# Editing a nanobody against a molybdopterin synthase sulfur carrier

A binding site on a small protein poses a problem of economy: with little surface available, a binder must bury nonpolar groups while finding partners for the polar ones it strips of water. The target here is the molybdopterin synthase sulfur carrier subunit from Planctomycetota, possibly one domain of it, and the binder is a 125-residue nanobody. All structures and outcomes below are computed, not measured, and real binding may differ.

Target sequence: MALLQFHVRLFARARDLAQTDTVCVPVDRAASDGTVTIGELKAALAEQVPALAPLMRNLLFAVGTDYADDSAAVRPTDEIACFPPVSGG

Starting nanobody: QVQLVESGGGVVQTGDSLMLSCTVSGHTSSNDMYGWFRQTPRKQREFVAAINDLYGMEIYGNSVKGRFTVSRDNAKNMVYLRMNSLKPEDTAVYFCAVDLVFRPFQRPAEKYDYWGQGTQVTVSS

A model of the two together, with the target as the first chain:
């Protein structure tokens, strides 16, 4: 048995609400190739850090330098960022 | 349309500290990503550090993590690199650069839009 562990780096209001800049998010439903979707990771993150749940729909995720939608696959070794969009300029 | 000018380079001894400055003029935005790079005589341009102040992102190259600190003063349009515990291996020309779009973990040099002319740092053994 292995829980996949994802380290999600939080920025701006997401960091402030979570009161930490990094959350280790265990995911029990790994795909057969050891990946998880961003959508699954968002759900797990919201369960682990309830303060983020109200904002989760509006949070952006990036894998490395690439912004990722909910269907994007991620691996535990990827660098993952979570942050709110820039509002209004 | 953005101009970057580095300053603060010089000759120092192993173990010394030094602070580089980058003066930014022209377009500025809190969403900009500022990076520091260095180039050695071996012709490799190495990522050193990057910062975006709006999101509070700071990233560091593995060879400088724990020793260097990047920071920004938006009011003065300045970007800084404080280098502690300097080693001869840190000898290089240091460049400031900006990516006008925030990208997390932005290490690749080719994604930065504007560059300064560089400032020499030489660390004597």
């Amino acid at each position: 048995m292995a829980l996949l562990q994802f380290h999600v780096r939080l920025f701006a209001r997401a960091r402030d609400l979570a009161q930490t800049d990094t959350v280790c998010v265990p995911v029990d439903r790994a795909a057969s190739d050891g990946t998880v979707t961003i959508g699954e990771l968002k759900a797990a993150l919201a369960e682990q850090v309830p303060a983020l749940a109200p904002l989760m729909r509006n949070l952006l995720f990036a894998v490395g330098t690439d912004y990722a939608d909910d269907s994007a696959a991620v691996r535990p070794t990827d660098e993952i960022a979570c942050f709110p969009p820039v509002s209004g300029g | 349309q953005v101009q970057l000018v580095e300053s603060g380079g010089g000759v120092v001894q192993t173990g010394d500290s030094l602070m580089l400055s980058c003066t930014v003029s022209g377009h500025t935005s809190s969403n900009d990503m500022y990076g520091w790079f260095r180039q050695t005589p071996r012709k490799q341009r190495e990522f050193v550090a990057a910062i975006n102040d709006l999101y509070g992102m700071e990233i560091y190259g593995n060879s400088v993590k724990g020793r260097f600190t990047v920071s920004r003063d938006n009011a003065k349009n300045m970007v800084y690199l404080r280098m502690n515990s300097l080693k001869p291996e840190d000898t290089a020309v240091y460049f400031c650069a900006v990516d006008l779009v925030f990208r997390p973990f932005q290490r690749p040099a080719e994604k930065y839009d504007y560059w300064g002319q560089g400032t020499q740092v030489t660390v004597s053994s």

Numbering runs sequentially along each chain and follows no antibody scheme. Edits are always in the binder, and each variant is built on and compared with the current lead. The first lead is the starting nanobody, which has no reliably placed binding mode.

## Y55F/P104R

These edits remove a hydroxyl in CDR2 and trade a CDR3 proline for a positive charge. Neither original residue has known contacts. The variant is probably a worse binder. Its placement stays uncertain, and the two effects cannot be separated.

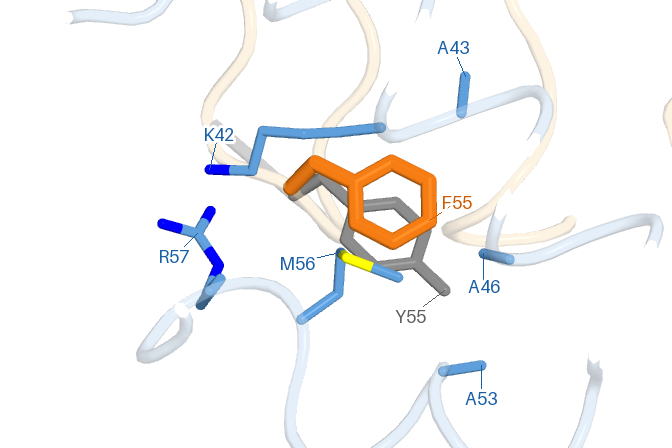
Y55F with the old binder laid onto the new pose, near target Lys42, Ala43, Ala46, Ala53, Met56 and Arg57; in close-ups the old side chain is gray, the new one orange and target residues blue. Throughout, dashed lines are the polar contacts of just the one model drawn; the text goes by what most predictions agree on, which may be fewer bonds.

## D53W

Asp53 in CDR2, with no assignable partner, becomes a bulky tryptophan. In silico, this should lower affinity. No dependable complex emerges to show why.

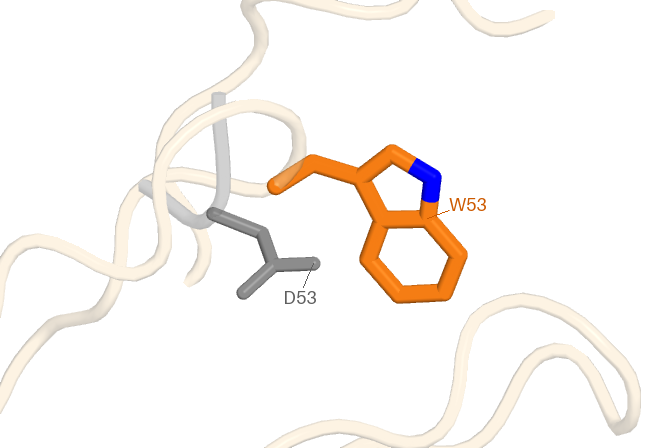
D53W with the old binder laid onto the new pose and no target residue close enough to draw.

## F105L

CDR3 Phe105, whose contacts are unknown, becomes a smaller, aliphatic leucine. Of the two designs, the current lead is the better predicted binder. Docking remains unresolved, but this lone edit suggests that the ring offers something leucine cannot.

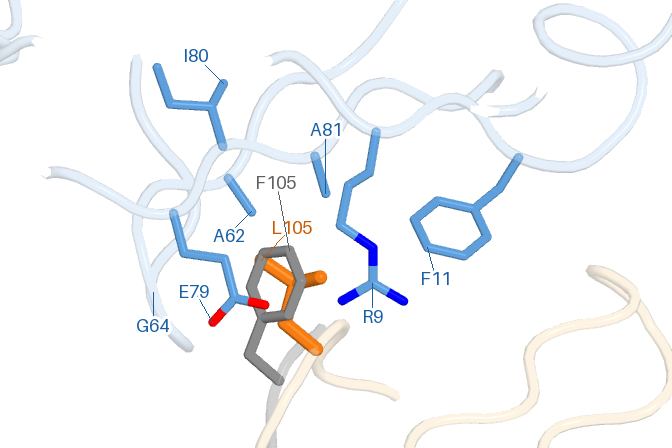
F105L with target Arg9, Phe11, Ala62, Gly64, Glu79, Ile80 and Ala81.

## F102Y/R107F

In CDR3, Phe102 gains a hydroxyl and Arg107 swaps its charge for a ring. Neither has an established partner. In a word, the prediction is worse. The binder still finds no clear position, leaving the cause open.

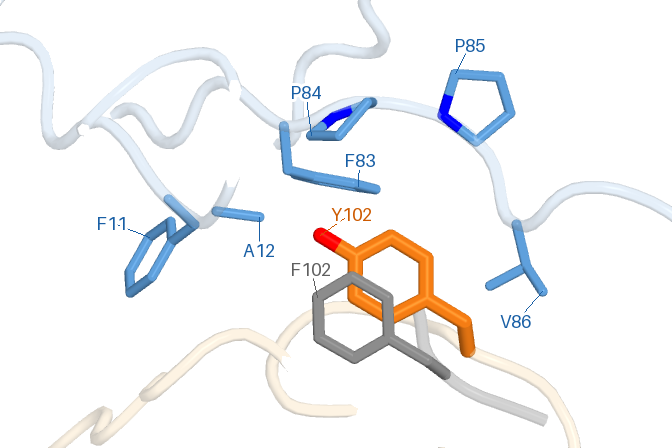
F102Y with the old binder laid onto the new pose, near target Phe11, Ala12, Phe83 and Pro84 to Val86.

## P104E/F105G

Two CDR3 neighbors, still without defined contacts, become glutamate and glycine. This is probably a worse binder. No trustworthy geometry results, though losing both proline's rigidity and a large nonpolar ring could plausibly hurt.

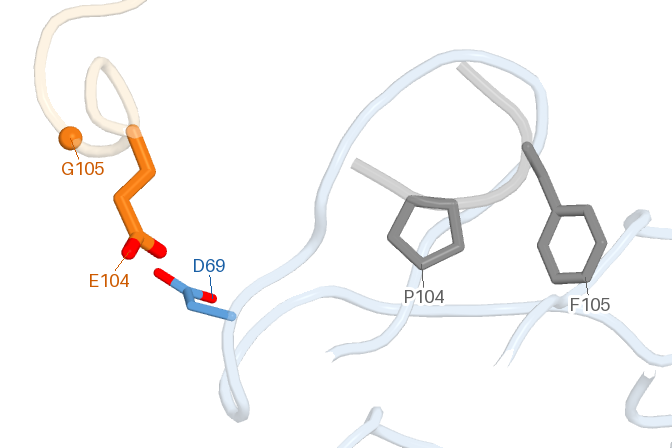
P104E/F105G with the old binder laid onto the new pose, near target Asp69.

## P108I

CDR3 Pro108, whose partners are unknown, becomes isoleucine. In silico, affinity should stay about the same, and the edit is not kept. Ile108 makes no consistent target contact, and proline's constraint appears dispensable here.

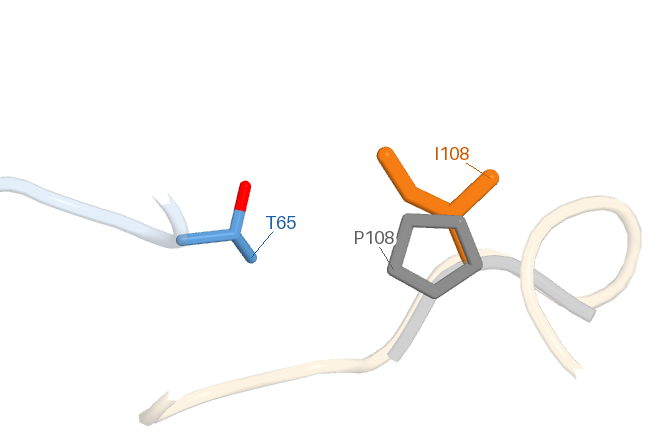
P108I with target Thr65.

## F102D

Phe102 in CDR3, not yet placed against the target, becomes a small acid. The comparison predicts better binding for the current lead. The variant docks ambiguously, so lost hydrophobic surface is only a possible explanation.

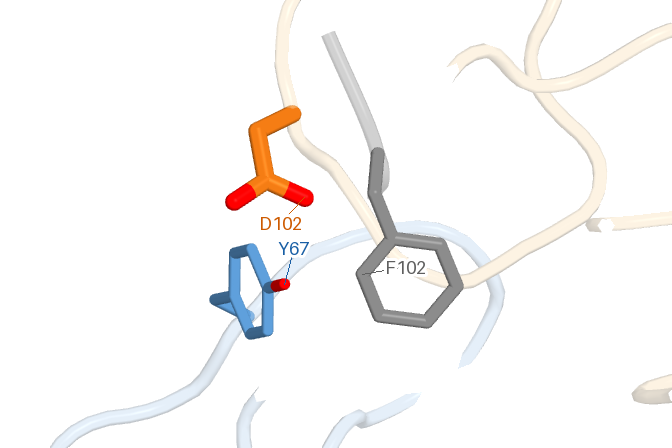
F102D with the old binder laid onto the new pose, near target Tyr67.

## G56D/I59L

In CDR2, Gly56 gains a carboxylate and Ile59 becomes its isomer. Neither has known contacts beforehand. The predicted verdict is better, and both edits enter the current lead.

Asp56 forms a salt bridge with Arg15 on a target helix, while Leu59 has no lasting contact. The charge pair may help fix the binder's orientation, although the edits are not tested separately.

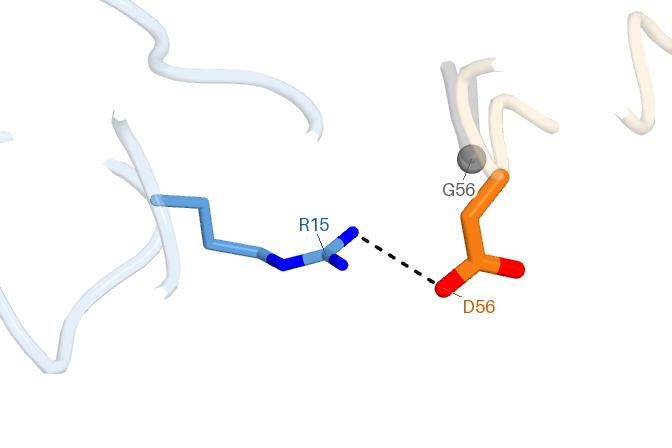
G56D with target Arg15.

## L54I/M57Y/P108F

In CDR2, Leu54 rests against target Val86 and Met57 against target Phe11. In CDR3, Pro108 lies on target Thr65. Their replacements give what is probably a better binder, and all three are carried forward.

Each new side chain keeps its predecessor's partner, and binder Lys111 gains a hydrogen bond to target Thr65. A tyrosine ring may suit the target's Phe11 better than flexible methionine does, but the credit cannot be divided.

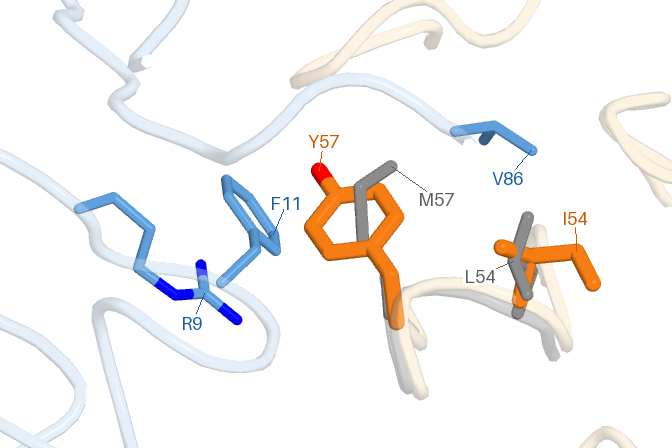
M57Y and L54I with target Arg9, Phe11 and Val86.

## Y55W/E58Q

CDR2 Tyr55 nestles among target Phe11, Ala12, Phe83, Pro84 and Val86, and hydrogen-bonds to the backbone of the last two. Nearby Glu58 only grazes target Arg9. In silico, enlarging the first and neutralizing the second should lower affinity.

The complex loses its definition. Tryptophan may fit this niche poorly and cannot reproduce tyrosine's hydroxyl, though Gln58 may also contribute.

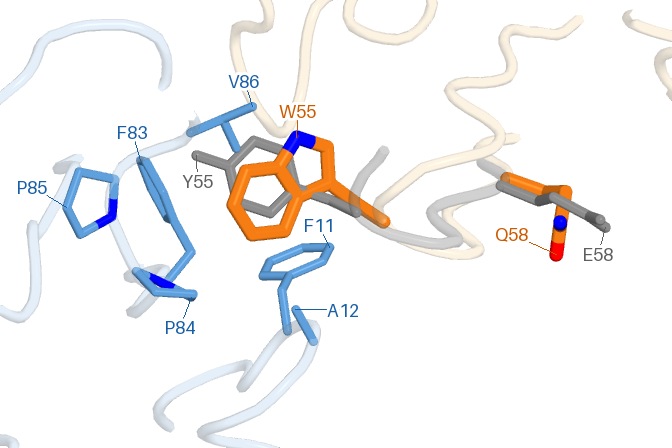
Y55W/E58Q with target Phe11, Ala12, Phe83 and Pro84 to Val86.

## D56N/V101F/R107I

CDR2 Asp56 pairs with target Arg15. In CDR3, Val101 brushes target Tyr67 and Arg107 pairs with target Glu79. Against a variant replacing all three, the current lead is by far the better predicted binder.

The variant has no settled placement. Removing two salt bridges at once is a likely cause, with added bulk at 101 another candidate.

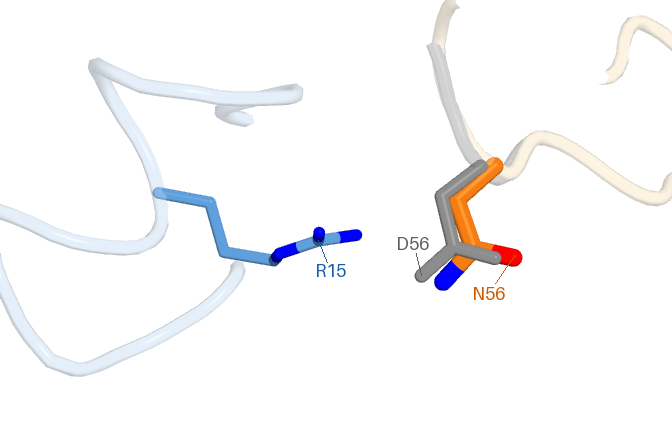
D56N with target Arg15.

## Y57F

CDR2 Tyr57, lying against target Phe11, loses only its hydroxyl. The computed result, in a word, is worse.

Phe57 touches target Arg9 as well as Phe11, but three contacts disappear elsewhere: binder Ile54 with target Val86, binder Pro104 with target Phe11, and binder Lys111 with target Thr65. The hydroxyl has no identified bonding partner, so it may act indirectly on how the loops sit.

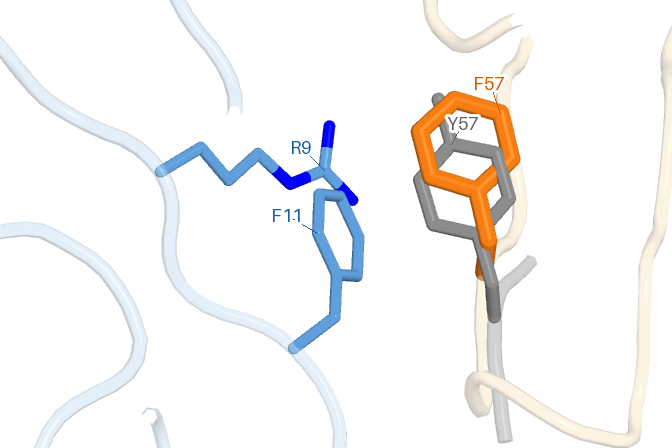
Y57F with target Arg9 and Phe11.

## Y55D/Y57D/F108L

Binder Tyr55 fills the niche between target Phe11 and Val86, Tyr57 leans on target Phe11, and Phe108 covers target Thr65. Replacing these rings with two acids and a leucine probably makes a far worse binder.

No credible binding mode survives. Carboxylates are costly to bury against nonpolar surface, which likely matters here, although no edit is isolated.

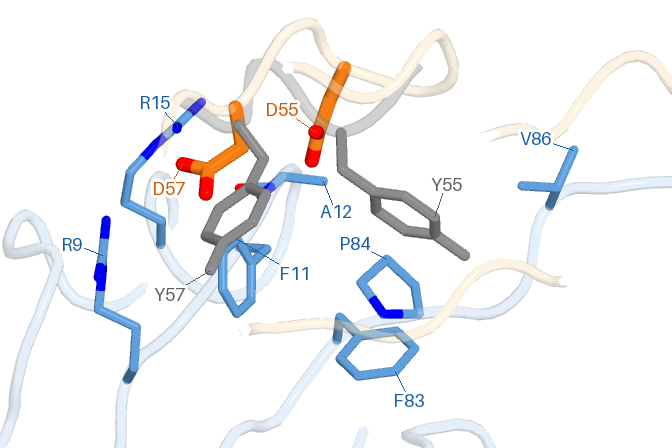
Y55D and Y57D with the variant laid onto the earlier design's pose, near target Arg9, Phe11, Ala12, Arg15, Phe83, Pro84 and Val86.

## D32N

CDR1 Asp32, which has no regular target contact, becomes its neutral amide. In silico, this should raise affinity, and the variant becomes the current lead.

Asn32 also stays off the target. Binder Glu58 gains a backbone hydrogen bond to target Arg9, while binder Tyr55, Pro104 and Lys111 lose their packing on target Pro84, packing on Phe11 and bond to Thr65, respectively. These shifts do not clearly explain the gain, which may be indirect.

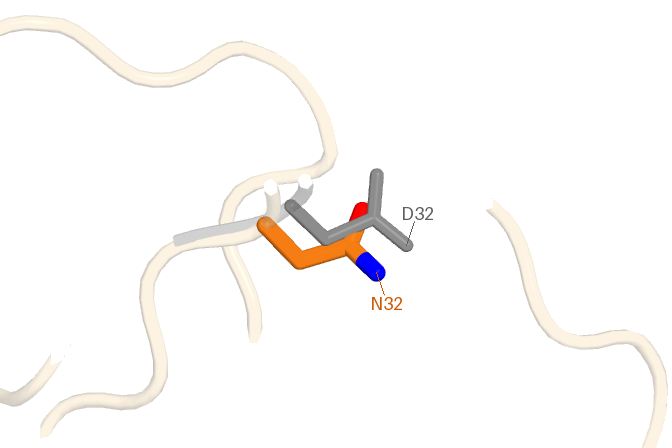
D32N, with no target residue close enough to draw.

## D53W in the edited background

CDR2 Asp53, without a persistent target partner in the current lead, again becomes tryptophan. Of the two, the current lead is predicted to bind far better.

The variant can no longer be placed reliably. Since this edit is unfavorable in both backgrounds, Asp53 may support the loop's shape, or tryptophan may simply be too large.

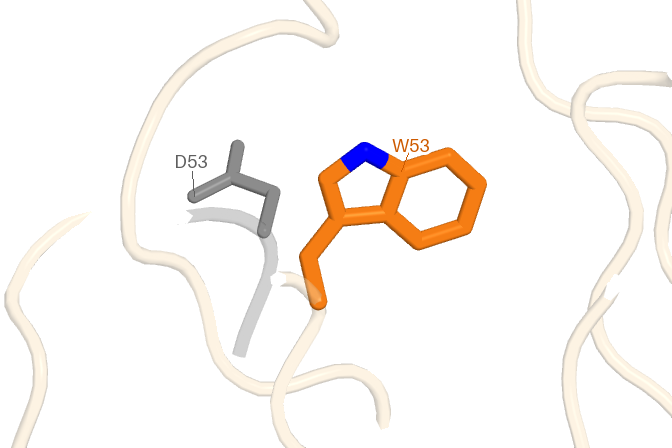
D53W, with no target residue near enough to show.

## D56Y/Y57F

In CDR2, Asp56 now only skims target Arg15, and Tyr57 contacts target Arg9 and Phe11. With tyrosine and phenylalanine in their places, the forecast is much worse.

Tyr56 finds no stable partner, while Phe57 keeps both contacts. Binder Tyr55 regains target Pro84, but it and binder Phe102 both lose target Phe11. Weaker coverage of that ring and the missing acid near the target's Arg15 could each contribute.

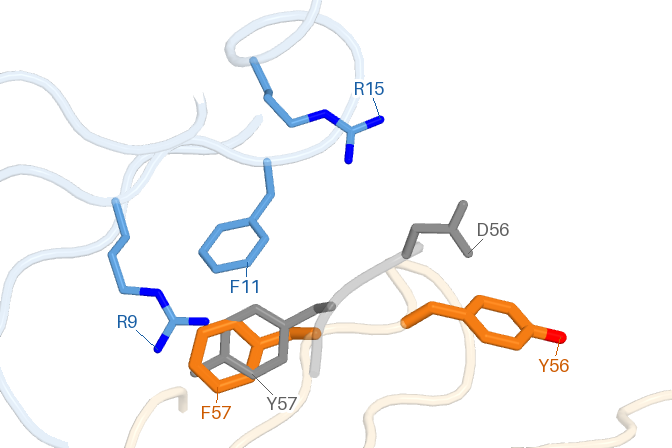
D56Y/Y57F with target Arg9, Phe11 and Arg15.

## Y57M/F108D

CDR2 Tyr57, against target Arg9 and Phe11, reverts to methionine. CDR3 Phe108, against target Thr65, becomes aspartate. This is probably a worse binder.

Met57 retains only target Phe11, and Asp108 makes no sustained contact. Binder Phe102 loses target Phe11, though binder Tyr55 picks up target Pro84. Thinner packing around Phe11 is a plausible cause, but either edit could be responsible.

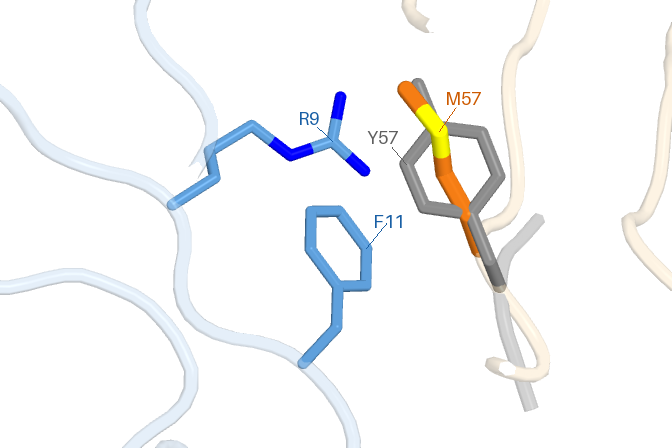
Y57M with target Arg9 and Phe11.

## E58T/D99A/F108D

CDR2 Glu58 hydrogen-bonds through its backbone to target Arg9. In CDR3, Asp99 has no steady partner and Phe108 sits on target Thr65. In silico, replacing all three should raise affinity greatly, and the variant becomes the current lead.

Thr58 preserves the backbone bond, while Ala99 and Asp108 stay clear of the target. Binder Arg103 gains a hydrogen bond to the backbone of target Thr65, and binder Ile54 loses target Val86. Threonine's preference for extended backbone, or a CDR3 adjustment without Asp99, might help, but neither is isolated. Asp108 is evidently tolerated, which shifts suspicion in the previous variant toward Met57.

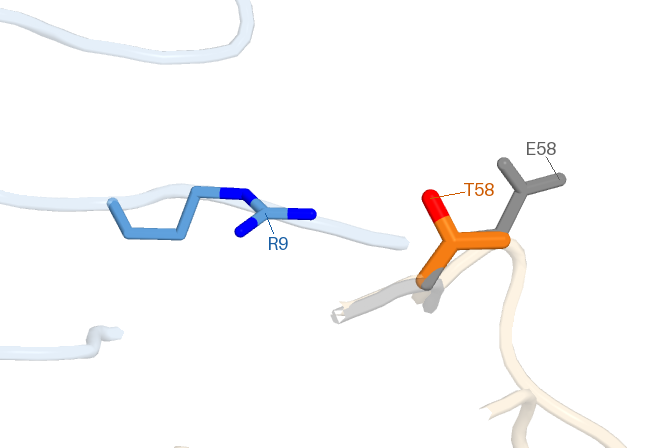
E58T with target Arg9.

## The resulting design

The best design overall carries D32N/L54I/G56D/M57Y/E58T/I59L/D99A/P108D. It is predicted to bind far better than the start, with a confidently modelled interface.

Final nanobody: QVQLVESGGGVVQTGDSLMLSCTVSGHTSSNNMYGWFRQTPRKQREFVAAINDIYDYTLYGNSVKGRFTVSRDNAKNMVYLRMNSLKPEDTAVYFCAVALVFRPFQRDAEKYDYWGQGTQVTVSS

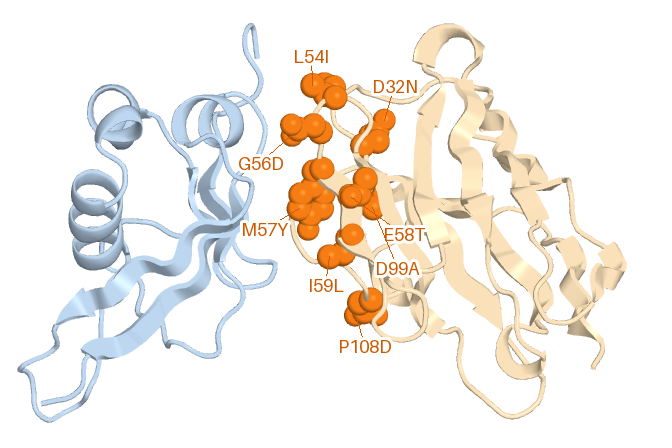
The whole final complex, with the target pale blue, the binder pale orange and side chains that differ from the start as orange spheres.

## What this target wants from a binder

The predictions favor aromatic cover for the target's Phe11 and Phe83. Binder Tyr55 and Phe102 touch both, and Tyr57 spans target Arg9 and Phe11, where tyrosine is preferred to phenylalanine. Tyr55 also hydrogen-bonds to the backbone of target Pro84 and Val86, and binder Asn31 rests on the latter.

CDR3 supplies further nonpolar packing. Compact Pro104 meets target Ala62, Ala81 and Phe83, while the Phe105 ring lies across target Arg9, Gly64 and Glu79 to Ala81.

Around this core, the predictions favor matched charges: an acid at binder 56 for target Arg15, and arginine at 107 for target Glu79. Asp56 also bonds to the backbone of target Ala12, though it sits near the like charge of target Asp16. The backbones of binder Thr58 and Phe102 bond to target Arg9 and Tyr67, respectively, and binder Arg103 and Gln106 engage target Thr65. Position 108 needs no ring.

The predictions disfavor tryptophan at 53, leucine at 105 and aspartate at 102. On the weaker evidence of combined edits, they also argue against replacing Tyr55 or Pro104, or removing the salt-bridging charges. Positions away from the interface deserve attention too, since Asn32 improves predicted binding without steady contact with the target.